The starting design is a 70-residue helical minibinder with no reliably predicted position on its target, an HTH hxlR-type domain-containing protein, of which the sequence here may be a single domain. All structures and changes in binding described below come from computation, not from laboratory measurement.

Target sequence: MDKSICPRFEKAMGLMSQRWTGLIIYQLLTGPQRFCSIESAIGVSGRVLSERLKDLENEGIVKREVFPETPVRIEYSLTKKGISLEPLMREMERWSQDWLEA

Starting design: SFFAELAELGDDEEARRARELAEEGFEFYYEEYYYDEDDESEEARLLRRFAEELFREAFELAEEILARRQ

Here is the predicted structure of the unmutated complex.
Amino acid sequence: MDKSICPRFEKAMGLMSQRWTGLIIYQLLTGPQRFCSIESAIGVSGRVLSERLKDLENEGIVKREVFPETPVRIEYSLTKKGISLEPLMREMERWSQDWLEA
Amino acid sequence: SFFAELAELGDDEEARRARELAEEGFEFYYEEYYYDEDDESEEARLLRRFAEELFREAFELAEEILARRQ
């Protein structure tokens, strides 16, 4: 009987266990946001947030859009792949409310 | 540090404006981290310029506030 963990699932768990990744995705469920709005909402340092957003864009979960205004406006939002994680985020939220102390 | 000095300006409109300028500068400063250190794209240069201009404006406003309070 083969009991090995699926490589795709192992990759997904590795991504989701990275600090701040889940909270960034959760924050972006409400729509496109600027860097400072995300930073404020989740309380992450700017350097770490920049690294995580770049990683999430490279994974195709977040998209970064540059609007040619003066000054330039840059927004982050979830891609279709990123939005598909919403049921997972909602279930994790429900589980935490049922089982974890405040 | 410059941010610590801005925080000590108080809560009037000019002090809040100086802090807001610096905060916008940091947004562009951290957006530049998106680009590698050797990336000389127009976007990276614009972000650097915007951050520098906003930091300069914040500094100049802070100096004006301190000068008027002396």
């Amino acid at each position: 009987m083969d009991k090995s963990i699926c490589p795709r699932f192992e990759k997904a768990m590795g991504l989701m266990s990275q600090r701040w990744t889940g909270l960034i995705i959760y924050q972006l469920l409400t729509g496109p946001q600027r860097f400072c709005s995300i930073e404020s909402a989740i309380g992450v340092s700017g350097r770490v947030l920049s690294e995580r957003l770049k990683d999430l864009e490279n994974e195709g979960i977040v998209k970064r859009e540059v609007f040619p205004e003066t000054p330039v406006r840059i927004e982050y939002s979830l891609t279709k792949k990123g939005i598909s994680l919403e049921p997972l985020m909602r279930e994790m939220e429900r589980w935490s409310q049922d089982w974890l102390e405040a | 540090s410059f941010f610590a000095e801005l925080a000590e300006l108080g809560d009037d409109e000019e002090a809040r404006r100086a802090r807001e300028l610096a905060e916008e500068g940091f947004e562009f400063y951290y957006e530049e981290y998106y680009y590698d250190e050797d990336d000389e794209s127009e976007e990276a240069r614009l972000l650097r310029r915007f951050a520098e201009e906003l930091f300069r404006e914040a500094f100049e406003l802070a100096e004006e506030i301190l000068a008027r309070r002396q």

Each variant makes substitutions in the best binder so far, called the incumbent, and is compared with it.

## Variant 1: positions 27, 28 and 50

Glu27 to Asp and Phe28 to Tyr in helix 2, with Phe50 to Trp in helix 3, rank lower than the start. Neither design settles into a dependable pose, so contacts cannot explain the result. The start remains the incumbent.

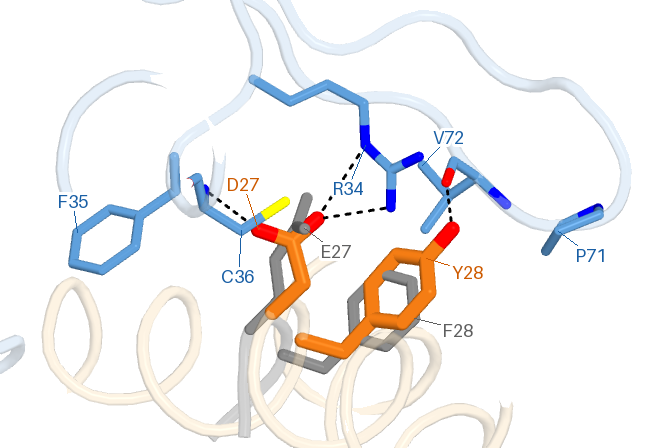
Glu27 to Asp and Phe28 to Tyr near target Arg34, Phe35 and Val72, with old side chains in gray, new ones in orange and target residues in blue. Throughout, dashed lines are the polar contacts of just the one model drawn; some don't hold up in repeat predictions, and the text doesn't count them.

## Variant 2: positions 27, 28 and 31

With Glu27 to Gln, Phe28 to Arg and Glu31 to Pro, all in helix 2, predicted affinity is lower. The placement is still uncertain. Proline may disturb the helix, but its effect cannot be separated from the others, and none is kept.

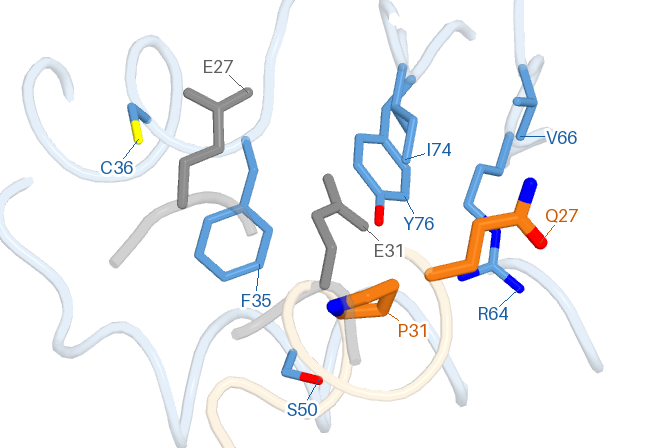
Glu31 to Pro and Glu27 to Gln, with target Phe35, Cys36, Arg64 and Tyr76.

## Variant 3: position 28

Phe28 to Tyr, alone in helix 2, ranks higher and becomes the incumbent. The binder now has a defined pose, in which the ring lies against target Pro71 and Val72 and the residue hydrogen-bonds to the Val72 backbone. The added hydroxyl probably helps locate the ring on this loop, which offers both nonpolar side chains and an accessible backbone. The same substitution was part of variant 1, where its companions apparently outweighed it.

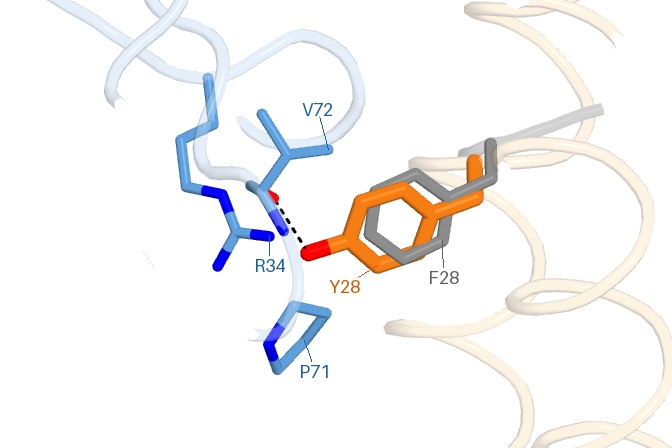
Phe28 to Tyr beside target Arg34, Pro71 and Val72.

## Variant 4: position 55

Phe55 to Leu in helix 3 is expected to hurt. Neither residue touches the target consistently. Elsewhere, binder Tyr30 gains contact with target Arg47 and binder Leu47 with target Ile74, but binder Glu27 loses its hydrogen bonds to the backbone of target Phe35 and Cys36. Phe55 may support the interface indirectly through the binder's fold, and it stays.

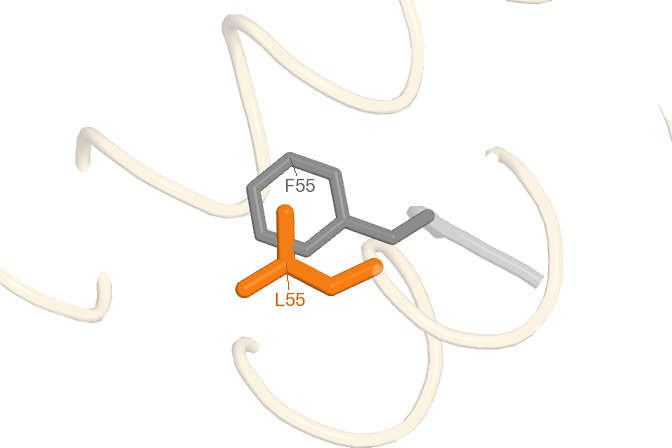
Phe55 to Leu, with no target residue near enough to draw.

## Variant 5: positions 26, 30 and 50

Combining Phe26 to Ala and Tyr30 to Arg in helix 2 with Phe50 to Ser in helix 3 lowers predicted affinity. Arg30 trades the tyrosine's contacts with target Phe35 and Gly46 for a salt bridge to Glu39. Ser50 hydrogen-bonds to the target's Val72 backbone, but the ring that covered Pro71 and Val72 is gone, as is position 26's light touch on target Cys36.

Binder Glu24 also loses its salt bridge to target Arg34, and binder Glu27 loosens its hold on target Arg34 and Phe35. These losses may outweigh the new polar contacts, including those gained at target Arg64. The incumbent stands.

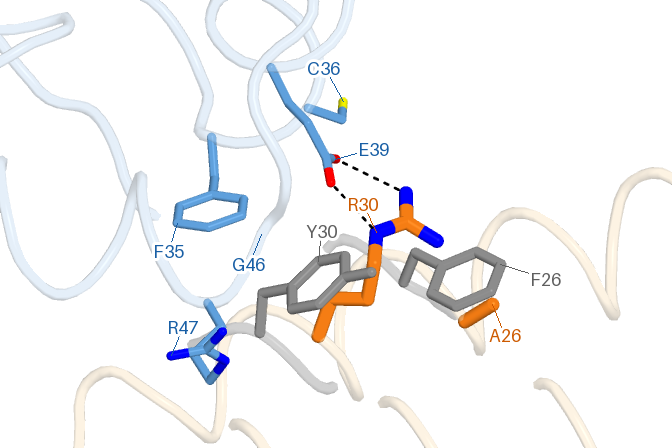
Tyr30 to Arg and Phe26 to Ala, with target Phe35, Cys36, Glu39 and Gly46.

## Variant 6: position 47

Leu47 to Val in helix 3 is expected to help and is carried forward. Both side chains only graze target Val72 and Ile74, so the explanation probably lies nearby. Binder Tyr35 gains a hydrogen bond to target Arg64, while binder Glu43 forms a salt bridge with that arginine and meets target Val66. The smaller side chain may let this region settle closer.

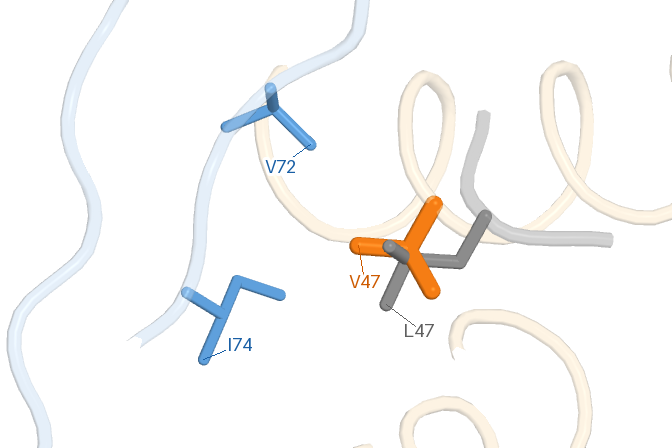
Leu47 to Val next to target Val72 and Ile74.

## Variant 7: positions 30, 31 and 50

Tyr30 to Phe and Glu31 to Asp in helix 2, plus Phe50 to Tyr in helix 3, rank far lower and are dropped. The binder can no longer be placed reliably. In the incumbent, Glu31 lies against target Phe35, Ile74 and Tyr76, forming a salt bridge to Arg64 and a hydrogen bond to Tyr76. Aspartate may be too short for this, although the hydroxyl removed near target Gly46 or the one added near Pro71 could also matter.

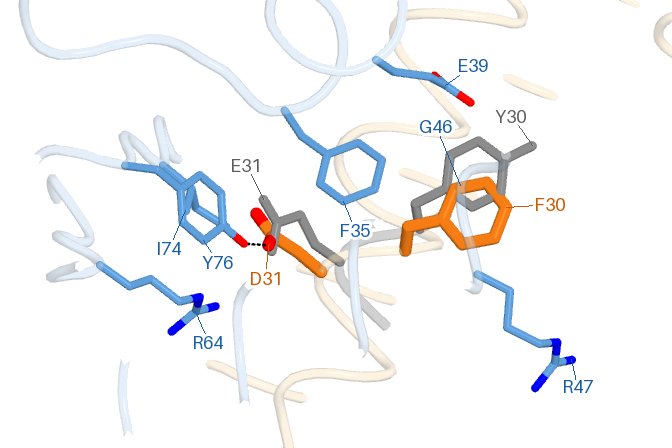
Tyr30 to Phe and Glu31 to Asp among target Phe35, Gly46, Arg64 and Tyr76.

## Variant 8: positions 26, 30 and 54

With Phe26 to Ala and Tyr30 to Lys in helix 2, and Leu54 to Phe in helix 3, predicted affinity is far higher. Lys30 keeps contact with target Phe35 and adds a salt bridge to Glu39, a good match for a hydrocarbon stem with a charged tip. Phe54 reaches target Pro71, where leucine had no lasting contact. Ala26 skims target Cys36 much as phenylalanine did, and binder Tyr33 now meets target Gly46. All three substitutions are kept, with their individual contributions unresolved.

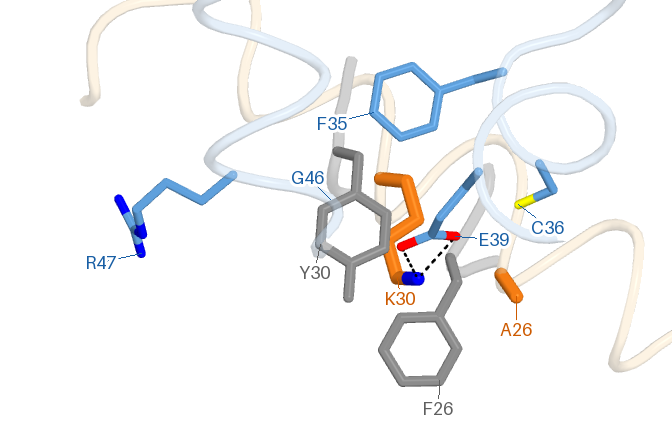
Tyr30 to Lys and Phe26 to Ala near target Phe35, Cys36, Glu39 and Gly46.

## Variant 9: positions 32 and 34

Glu32 to Thr and Tyr34 to Trp, late in helix 2, rank higher and join the incumbent. Trp34 retains the contacts with target Lys54 and Arg64, including a hydrogen bond from its own backbone to Lys54, and extends onto Leu53 and Glu57. The broader ring plausibly compensates for binder Tyr33 letting go of target Ser50 and Lys54. Position 32 has no persistent contact either way, though an indirect contribution is possible.

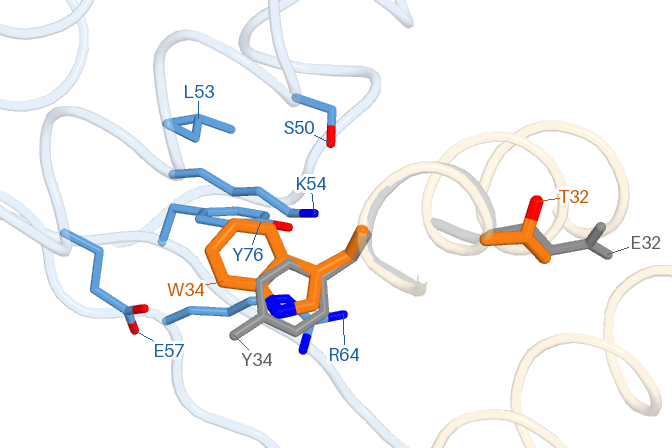
Tyr34 to Trp and Glu32 to Thr, with target Leu53, Lys54, Glu57 and Arg64.

## Variant 10: position 27

Glu27 to Asp in helix 2 gives lower predicted affinity. Glutamate lies along target Arg34, Phe35 and Cys36, pairing with the arginine and hydrogen-bonding to the backbone of the other two. Aspartate keeps only a contact with Cys36. Since the charge is unchanged, reach appears to matter, and Glu27 stays.

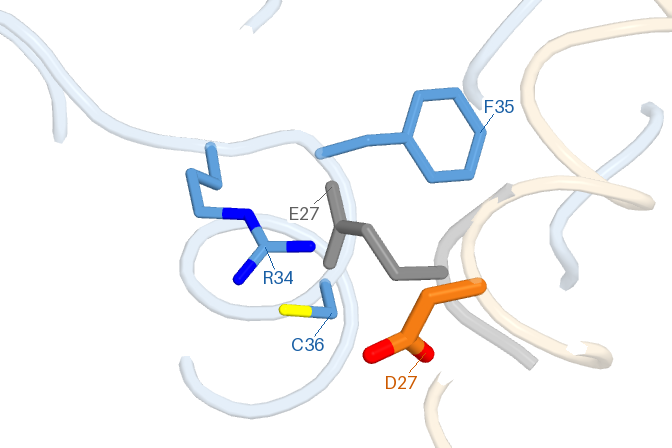
Glu27 to Asp beside target Arg34, Phe35 and Cys36.

## Variant 11: position 26

Ala26 to Thr in helix 2 leaves the ranking about level. Either residue just brushes target Cys36, suggesting a tolerant position at the rim. Binder Trp34 picks up target Tyr76 without evident benefit, and the incumbent keeps alanine.

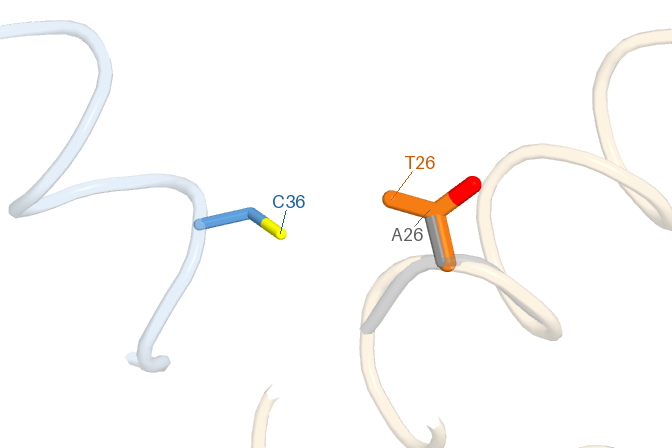
Ala26 to Thr near target Cys36.

## Variant 12: positions 30 and 31

Lys30 to Leu and Glu31 to Leu, neighbors in helix 2, are expected to hurt greatly. Both leucines touch target Phe35, but the salt bridges to target Glu39 and Arg64 and the hydrogen bond to Tyr76 disappear. Nonpolar contact seems a poor replacement for charge pairing here, even with new contacts from binder Tyr33 and Trp34. Neither substitution is kept.

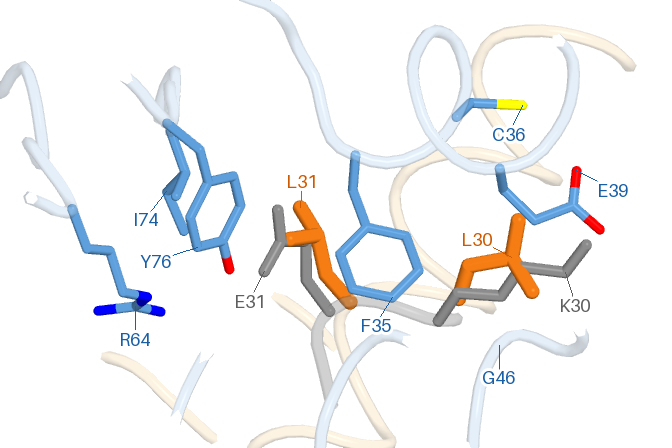
Glu31 to Leu and Lys30 to Leu among target Phe35, Glu39, Arg64 and Tyr76.

## Variant 13: positions 34, 54 and 63

The variant carrying Trp34 to Tyr in helix 2, with Phe54 to Arg and Glu63 to Arg in helix 3, ranks far lower. Tyr34 hydrogen-bonds to target Glu57 but no longer covers Leu53. Arg54 still meets target Pro71, and position 63 remains without a stable contact. Further off, binder Glu24 loses its salt bridge to target Arg34, and binder Glu27 parts from target Phe35. The cost seems spread across the interface, and the incumbent is unchanged.

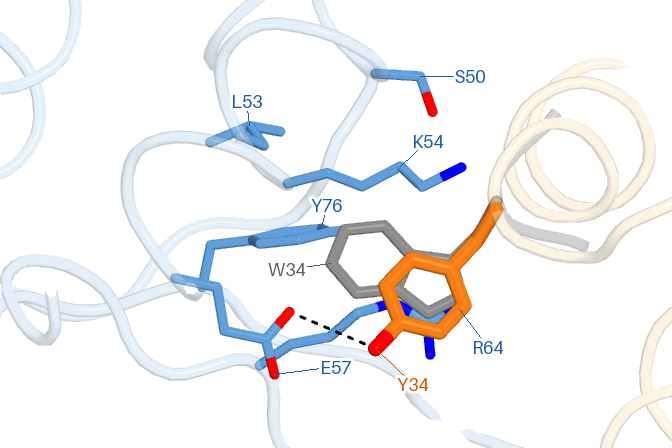
Trp34 to Tyr, with target Leu53, Lys54, Glu57 and Arg64.

## Variant 14: position 27

With Glu27 to Tyr in helix 2, predicted affinity is far lower. The ring still rests on target Arg34, Phe35 and Cys36 and finds a hydrogen bond to the Ile74 backbone. However, the salt bridge and the original backbone hydrogen bonds are lost. This suggests that the site depends on a well-placed carboxylate more than on being filled, and glutamate is retained.

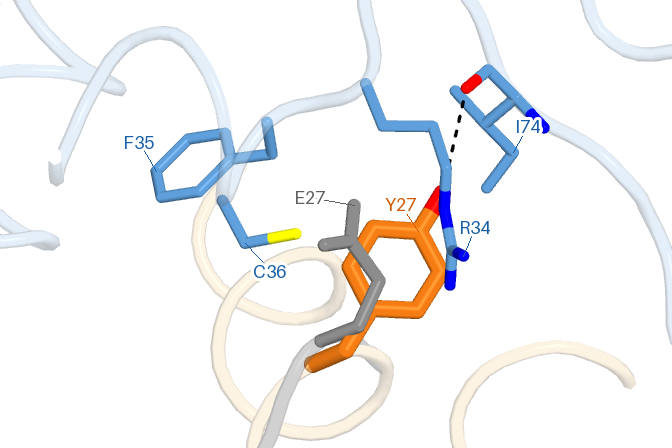
Glu27 to Tyr beside target Arg34, Phe35, Cys36 and Ile74.

## Variant 15: position 31

Glu31 to Met in helix 2 ranks far lower and is set aside. Methionine touches only target Ile74, giving up Phe35, the Arg64 salt bridge and the Tyr76 hydrogen bond. Binder Glu43 also slips off target Val66. Methionine is long and flexible too, so this single substitution points to glutamate's acidic tip as the important feature.

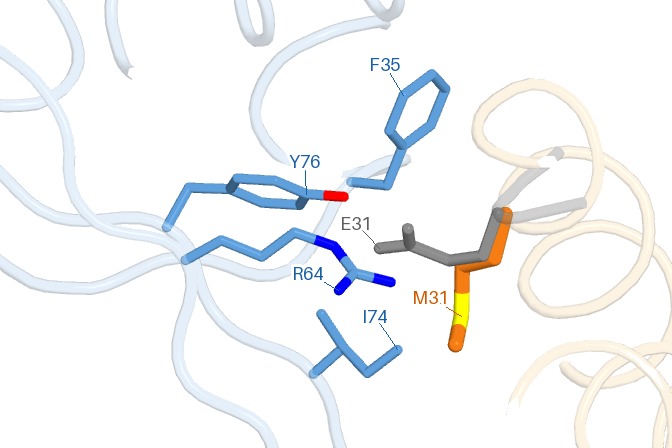
Glu31 to Met among target Phe35, Arg64, Ile74 and Tyr76.

## Variant 16: positions 33 and 34

Tyr33 to Thr and Trp34 to Glu, at the end of helix 2, sharply lower predicted affinity. No trustworthy pose remains. In the incumbent, Tyr33 covers target Gly46 and Arg47, while Trp34 spans target Leu53, Lys54, Glu57 and Arg64. Removing both rings probably strips away much of the contact with this target helix. Both aromatics stay.

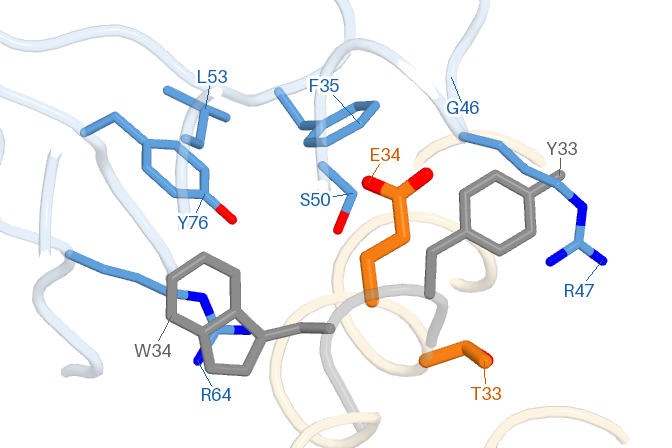
Trp34 to Glu and Tyr33 to Thr, overlaid on the incumbent's pose, with target Gly46, Arg47, Leu53 and Arg64.

## Variant 17: positions 27, 28 and 43

Glu27 to Leu and Tyr28 to Arg in helix 2, with Glu43 to Asp in helix 3, are expected to hurt severely. The placement again becomes uncertain. The variant removes the acid paired with target Arg34 and the ring on target Pro71 and Val72, and shortens an acid paired with target Arg64. Any of these could contribute, and none is adopted.

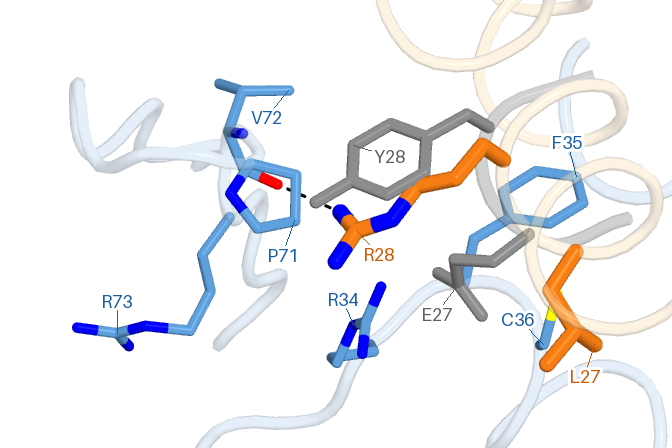
Tyr28 to Arg and Glu27 to Leu near target Arg34, Phe35, Pro71 and Val72.

## Variant 18: positions 27 and 34

Together, Glu27 to Asp and Trp34 to Tyr in helix 2 rank far lower. Asp27 manages a salt bridge to target Arg34 this time but lacks the backbone hydrogen bonds. Tyr34 again bonds to target Glu57 while losing Leu53, and new contacts from binder Tyr33 and Val47 do not make up the difference. The drop exceeds that for Asp27 alone, suggesting that tryptophan matters in its own right. The incumbent holds.

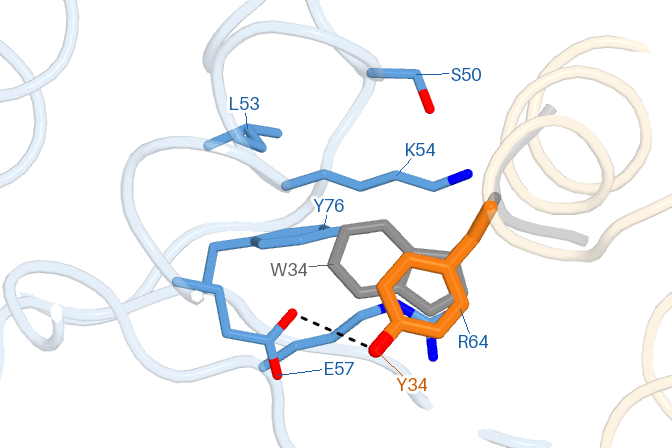
Trp34 to Tyr beside target Ser50, Leu53, Lys54 and Glu57.

## Variant 19: positions 30 and 43

Lys30 to His in helix 2 and Glu43 to Lys in helix 3 give lower predicted affinity and are not kept. His30 still touches target Phe35 and Lys43 still touches target Val66, but the salt bridges to target Glu39 and Arg64 are gone. Lost charge pairing is the likely cause, though its share at each position is unknown.

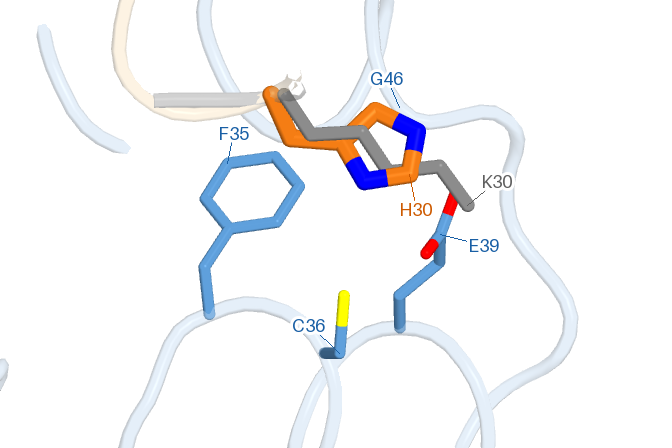
Lys30 to His, with target Phe35, Cys36, Glu39 and Gly46.

## The resulting design and the target's preferences

The best design is variant 9, which ranks far higher than the start and has a confidently predicted interface. It carries Phe26 to Ala, Phe28 to Tyr, Tyr30 to Lys, Glu32 to Thr, Tyr34 to Trp, Leu47 to Val and Leu54 to Phe.

Final sequence: SFFAELAELGDDEEARRARELAEEGAEYYKETYWYDEDDESEEARLVRRFAEEFFREAFELAEEILARRQ

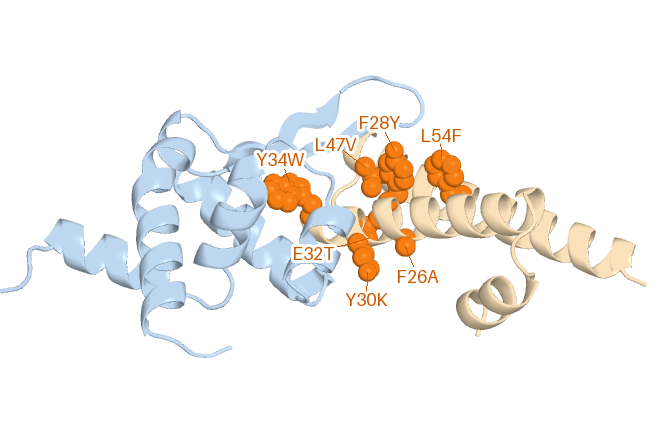
The whole final complex, with the target in pale blue, the binder in pale orange and side chains that differ from the start as orange spheres.

The predictions favor an interface carried by binder helix 2. The clearest evidence supports glutamate at 27 for target Arg34 and the adjoining backbone, tyrosine at 28 for target Pro71 and Val72, and glutamate at 31 for target Arg64 and Tyr76. Combined substitutions suggest lysine at 30 for target Phe35 and Glu39, and tryptophan at 34 for the surface around target Leu53. Binder Glu24, Tyr33 and Tyr35 add flanking contacts.

In helix 3, the favored design sets phenylalanines at 50 and 54 against target Pro71 and glutamate at 43 against target Arg64. Valine at 47 and phenylalanine at 55 are each preferred to leucine, despite little or no direct contact. The predictions argue against shortening or neutralizing the central glutamates, exchanging salt bridges for nonpolar contact alone, and replacing the aromatic rings that lie on the target's loop and helix with small or charged side chains.